# Substitutions in a nanobody designed against EthD

Target, the EthD protein from Micrococcales: MDHASTGLLIVTTTPAPGVSEPDFHRWYDEVHVPELRQRVPGIESVERYRGSDAEHPTRFVAVYRISRPANDVLADMRTPGVPGAAAFVDVAAHPPVIAGFDAIG

Starting nanobody: QVQLVETGGGLVQAGGSLRLSCVASGGTSSIFVMGWFRQAPGKERDFVAGIEWRDGITYYQDSVKGRFTISRDNAKNTVYLQMNSLKPEDTAVYYCKAVLDLGFLGLLFESVWGRGTLVTVSS

The site spans target helices and loops. The nanobody's CDR3 lies against target residues including His32, Leu36, Arg78 and Pro96, while CDR1 and framework side chains cover the target loop from Val91 to Ala93. Numbering is sequential along each chain and follows no antibody scheme. All structures and binding effects described here are computed, not measured.

## Lys54 and Ile108

Lysine in place of Arg54, with isoleucine in place of Leu108, scores above the starting design and becomes the running best. Position 54 in CDR2 has no stable target contact either way. In CDR3, Ile108 retains the target's Arg78 and Ile98 and adds Met77, so its branching may fit better, although neither substitution is tested alone.

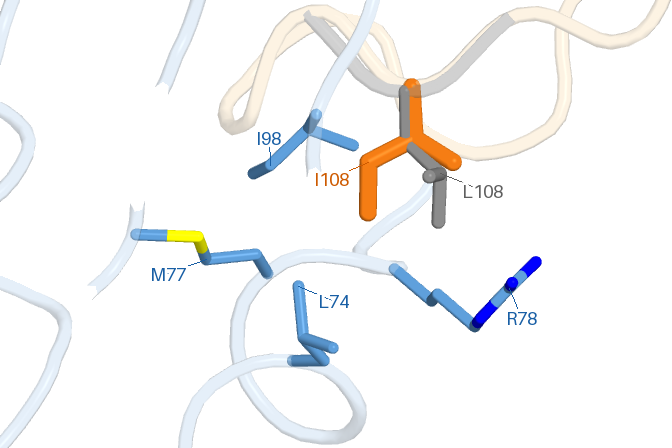
Isoleucine (orange) in place of Leu108 (gray), with target Leu74, Met77, Arg78 and Ile98 (blue). The close-ups each come from a single predicted structure, whose polar contacts are dashed; the description keeps to bonds found in a majority of the models.

## Val59 and His105

Valine in place of Tyr59, with histidine in place of Leu105, is predicted to be severely damaging. Previously, Tyr59 in CDR2 meets target Pro17 and Ala92, and Leu105 in CDR3 meets target Glu35, Leu36 and Arg39. The variant cannot be placed reliably on EthD, leaving no new contacts to interpret.

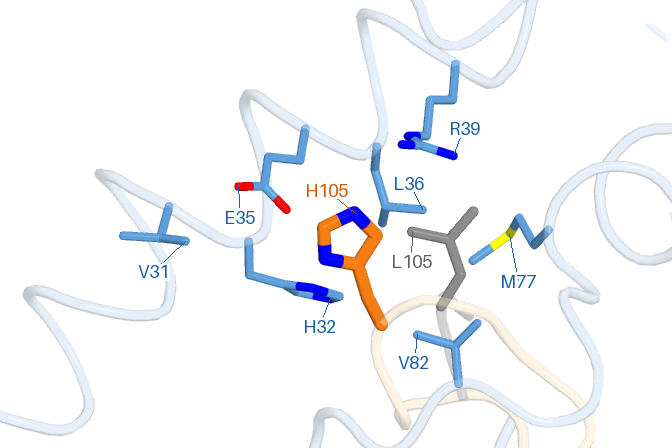
Histidine in place of Leu105, with target Glu35, Leu36 and Arg39.

## Asn103 and Tyr108

With asparagine in place of Gly103 and tyrosine in place of Ile108, both in CDR3, the predicted effect is negative. Gly103 only brushes target Met77, Arg78 and Thr79, whereas Asn103 lies against Met77 and Arg78 and hydrogen-bonds to the Met77 backbone. Tyr108 exchanges target Met77 and Arg78 for Leu74. Either larger side chain could be responsible.

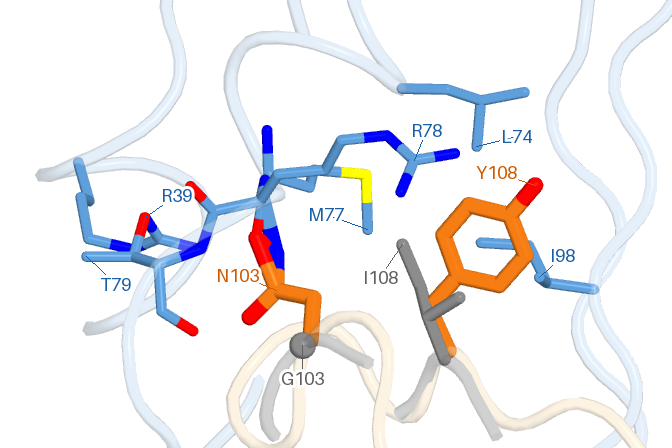
Asparagine in place of Gly103 and tyrosine in place of Ile108, with target Leu74, Met77, Arg78 and Ile98.

## Glu101

Glutamate in place of Asp101 in CDR3 comes out ahead in the prediction and is carried forward. Aspartate has no persistent contact, while the longer glutamate just reaches target Gly81. The nanobody's Val99 and Leu107 gain packing against target Val91 and Val89, respectively, suggesting an indirect benefit to how the loop sits.

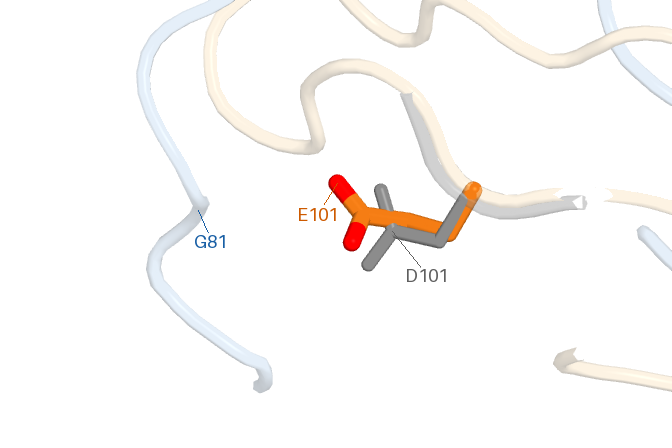
Glutamate in place of Asp101, with target Gly81.

## Tyr103

Tyrosine in place of Gly103 scores far below the running best. The ring rests on target Arg78 and Thr79, which glycine only grazes, but the nanobody's Val99 and Leu107 lose their newly gained packing. Accommodating the ring may displace other parts of CDR3.

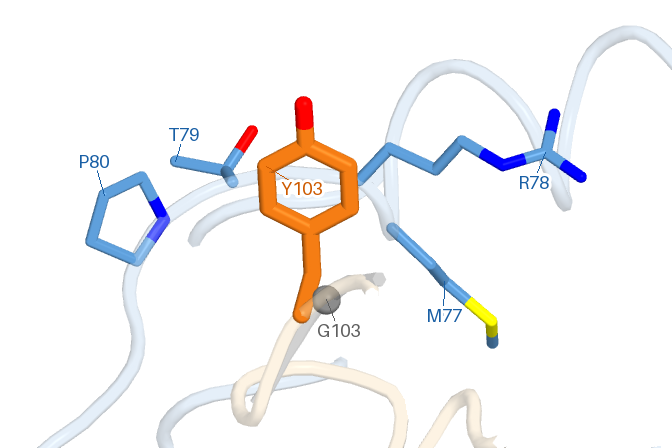
Tyrosine in place of Gly103, with target Met77 through Pro80.

## Gly54 and Asn103

The predicted effect of glycine in place of Lys54, with asparagine in place of Gly103, is strongly negative. Position 54 still lacks a lasting contact, and Asn103 again hydrogen-bonds to the backbone of target Met77. The contacts do not explain the decline; altered flexibility in either loop might.

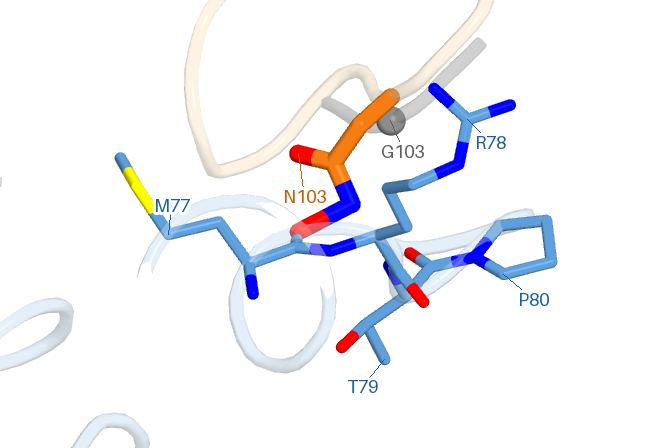
Asparagine in place of Gly103, with target Met77 through Pro80.

## Gly59 and Met104

Glycine in place of Tyr59, with methionine in place of Phe104, is predicted to be advantageous, and both join the running best. Position 59 gives up target Pro17 and Ala92. In CDR3, Met104 keeps target Ala86 and adds Ala85. The backbones of Met104 and neighbouring Leu105 now hydrogen-bond to that of target Thr79, and nanobody Lys97 bonds to the backbone of target Ala92, though nanobody Val99 leaves target Pro95. Flexible methionine may let the main chains approach, but the credit cannot be divided between the substitutions.

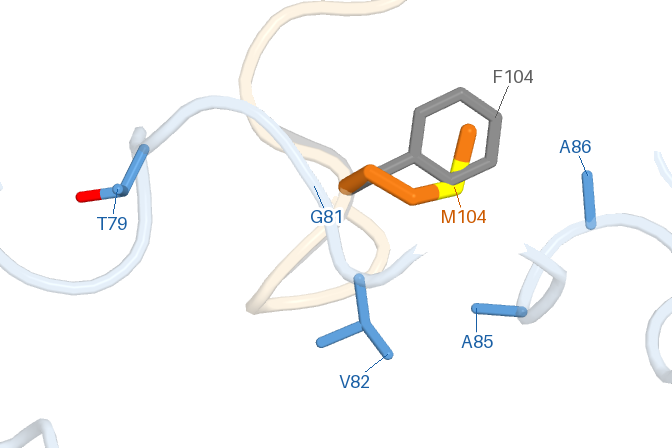
Methionine in place of Phe104, with target Thr79, Ala85 and Ala86.

## Glu102 and Lys111

Glutamate in place of Leu102, with lysine in place of Ser111, comes out far behind in the prediction. Both CDR3 positions are peripheral: 102 shifts its light contact from target Arg78 and Thr79 to Pro83, and 111 no longer skims target Pro95. The nanobody's Val33, Phe37 and Lys97 lose contacts with target Ala92 and Ala93, suggesting that the added charges shift the pose.

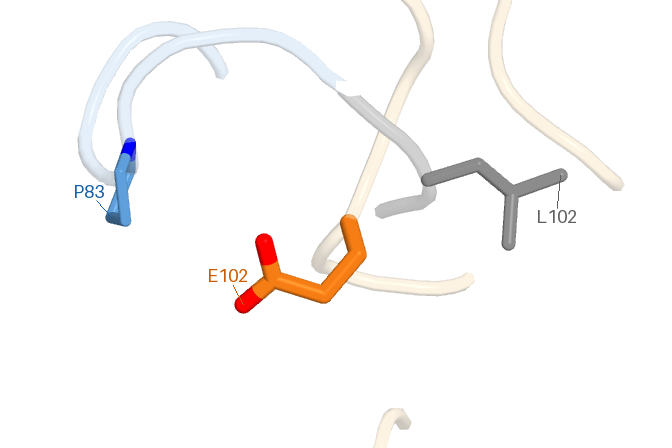
Glutamate in place of Leu102, with target Pro83 and the previous nanobody overlaid on the new pose.

## His105

Histidine in place of Leu105, now alone, is predicted to be highly damaging. Histidine packs against and hydrogen-bonds to target Arg39, but gives up leucine's contacts with target Glu35, Leu36 and Thr79, including the backbone bond. Nanobody Gly106 also loses its backbone bond to target Met77. A polar ring appears to suit this helix face less well than an aliphatic chain.

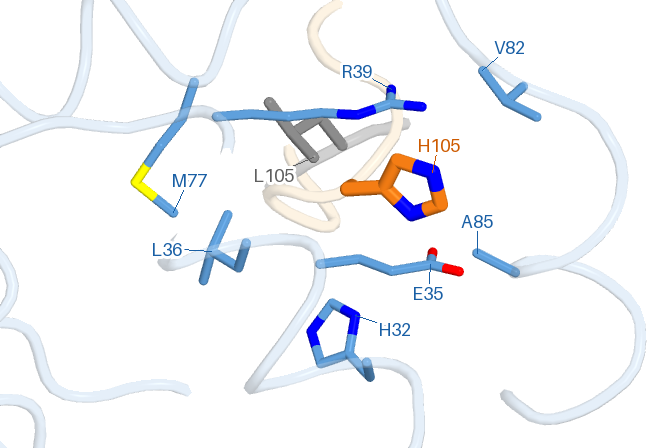
Histidine in place of Leu105, with target Glu35, Leu36, Arg39 and Met77.

## Ile32 and His109

A variant with isoleucine in place of Phe32 and histidine in place of Phe109 scores far below the running best. Beforehand, Phe32 in CDR1 covers target Ala86 and Val91, and Phe109 in CDR3 covers target Val91 and Pro96. No dependable pose emerges, so lost hydrophobic packing is only a possible cause.

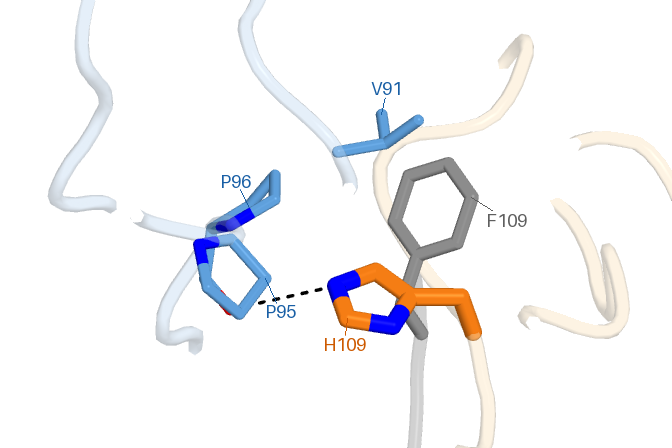
Histidine in place of Phe109, with target Val91, Pro95 and Pro96.

## Thr106

For threonine in place of Gly106 in CDR3, the predicted effect is strongly negative. Threonine still hydrogen-bonds to the backbone of target Met77 and adds packing against it and target Leu36. New hydrogen bonds form nearby, but nanobody Leu105 loses Leu36, and Met104 loses its Thr79 bond and Ala85 contact on the target. The added side chain seems to force a loop rearrangement.

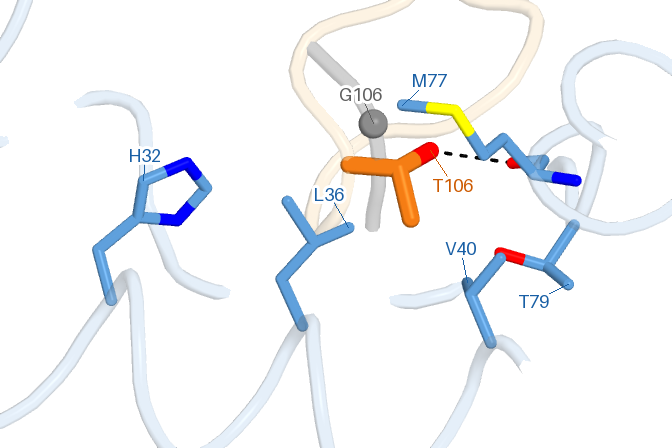
Threonine in place of Gly106, with target Leu36, Met77 and Thr79.

## Trp32 and Phe107

Tryptophan in place of Phe32, with phenylalanine in place of Leu107, comes out far behind in the prediction. In the running best, Leu107 of CDR3 nestles among target His32, Val89 and Pro96, and Phe32 lies on target Ala86 and Val91. Either enlargement could cause crowding, but the modelled complex is too uncertain to tell.

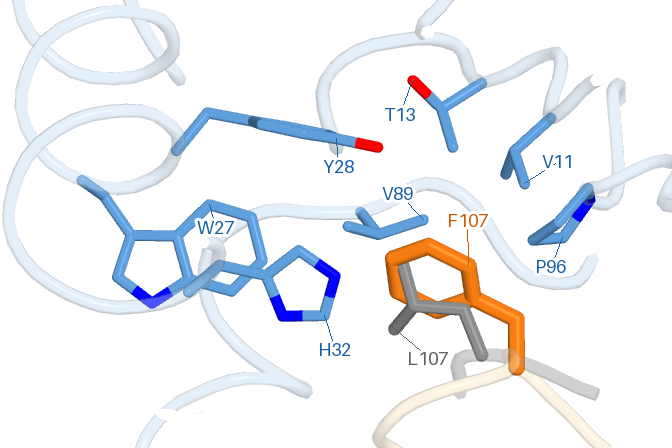
Phenylalanine in place of Leu107, with target Trp27, His32, Val89 and Pro96.

## Leu32

Leucine in place of Phe32 scores below the running best. Leucine keeps target Val91 but not Ala86, and nanobody Lys97 loses its bond to target Ala92. The phenyl ring probably spans this nonpolar patch better.

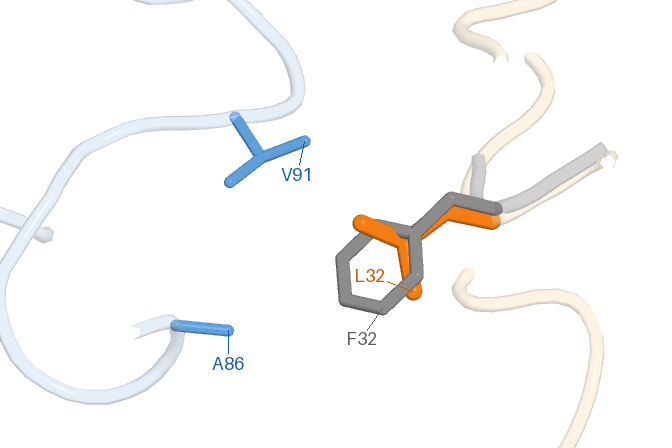
Leucine in place of Phe32, with target Ala86 and Val91.

## Tyr108

On its own, tyrosine in place of Ile108 is predicted to be severely damaging. Tyrosine reaches target Leu74 and Ile98 and hydrogen-bonds to Arg78, but leaves Met77. The nanobody's Lys97 and Leu105 lose their bonds to the target backbone, suggesting that the bulky ring unsettles CDR3.

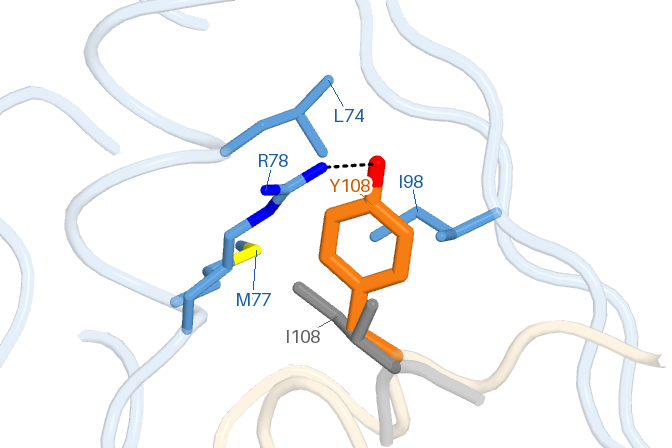
Tyrosine in place of Ile108, with target Leu74, Met77, Arg78 and Ile98.

## Met103 and Phe107

With methionine in place of Gly103 and phenylalanine in place of Leu107, the predicted effect is strongly negative. Both add bulk, where glycine skirts target Met77 to Thr79 and leucine meets target His32, Val89 and Pro96. Without a trustworthy pose, the cause remains unresolved.

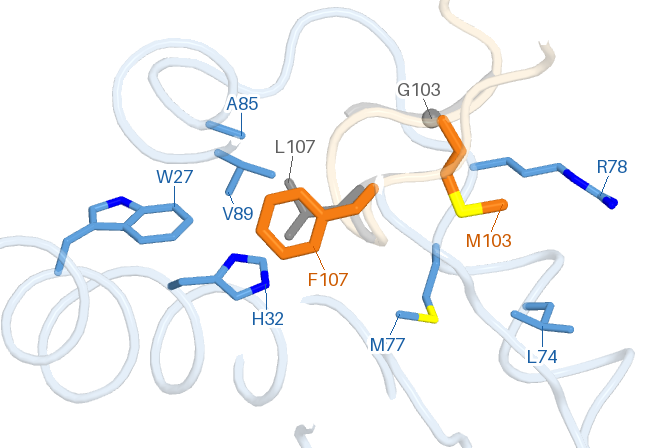
Methionine in place of Gly103 and phenylalanine in place of Leu107, with target His32, Met77, Arg78 and Val89.

## Thr103

Threonine in place of Gly103 scores far below the running best. The residue moves from beside target Met77 to Thr79 and forms a backbone bond with target Gly81. Its CDR3 neighbours gain contacts, but the nanobody's Val33, Phe37 and Lys97 lose theirs with target Ala92 and Ala93. Glycine may permit a loop shape that larger residues disfavor.

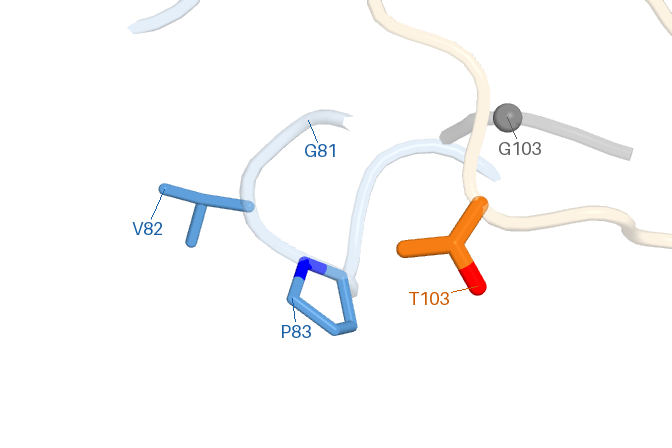
Threonine in place of Gly103, with target Gly81 through Pro83 and the previous nanobody overlaid on the new pose.

## The final design and what the predictions favor

The overall best design scores far above the start and has a confidently predicted interface. It carries lysine in place of Arg54, glycine in place of Tyr59, glutamate in place of Asp101, methionine in place of Phe104 and isoleucine in place of Leu108.

Final nanobody: QVQLVETGGGLVQAGGSLRLSCVASGGTSSIFVMGWFRQAPGKERDFVAGIEWKDGITGYQDSVKGRFTISRDNAKNTVYLQMNSLKPEDTAVYYCKAVLELGMLGLIFESVWGRGTLVTVSS

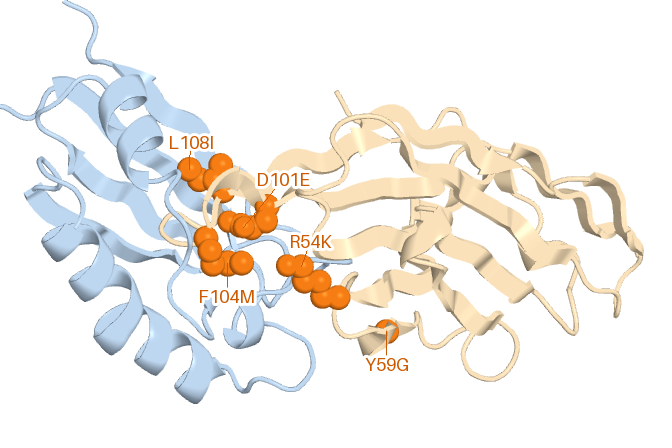
The final complex, with EthD pale blue, the nanobody pale orange and side chains that differ from the start as orange spheres.

The predictions favor a hydrophobic CDR3 whose backbone, at positions 104 to 106, pairs with that of target Met77 and Thr79. The preferred loop has flexible methionine at 104, aliphatic side chains at 105, 107 and 108, glycine at 103 and 106, and glutamate rather than aspartate at 101. The nanobody's Phe32 and Phe109 cover the nonpolar surface around target Val91. Its Val33, Phe37, Phe47 and Lys97 engage target Ala92 and Ala93, though none of these is varied.

Single substitutions argue against side chains at 103 or 106, histidine at 105, tyrosine at 108 and leucine at 32. Evidence against phenylalanine at 107, histidine at 109 and charges at 102 and 111 comes only from pairs. Overall, the predictions favor preserving backbone pairing and nonpolar fit over adding hydrogen bonds at their expense.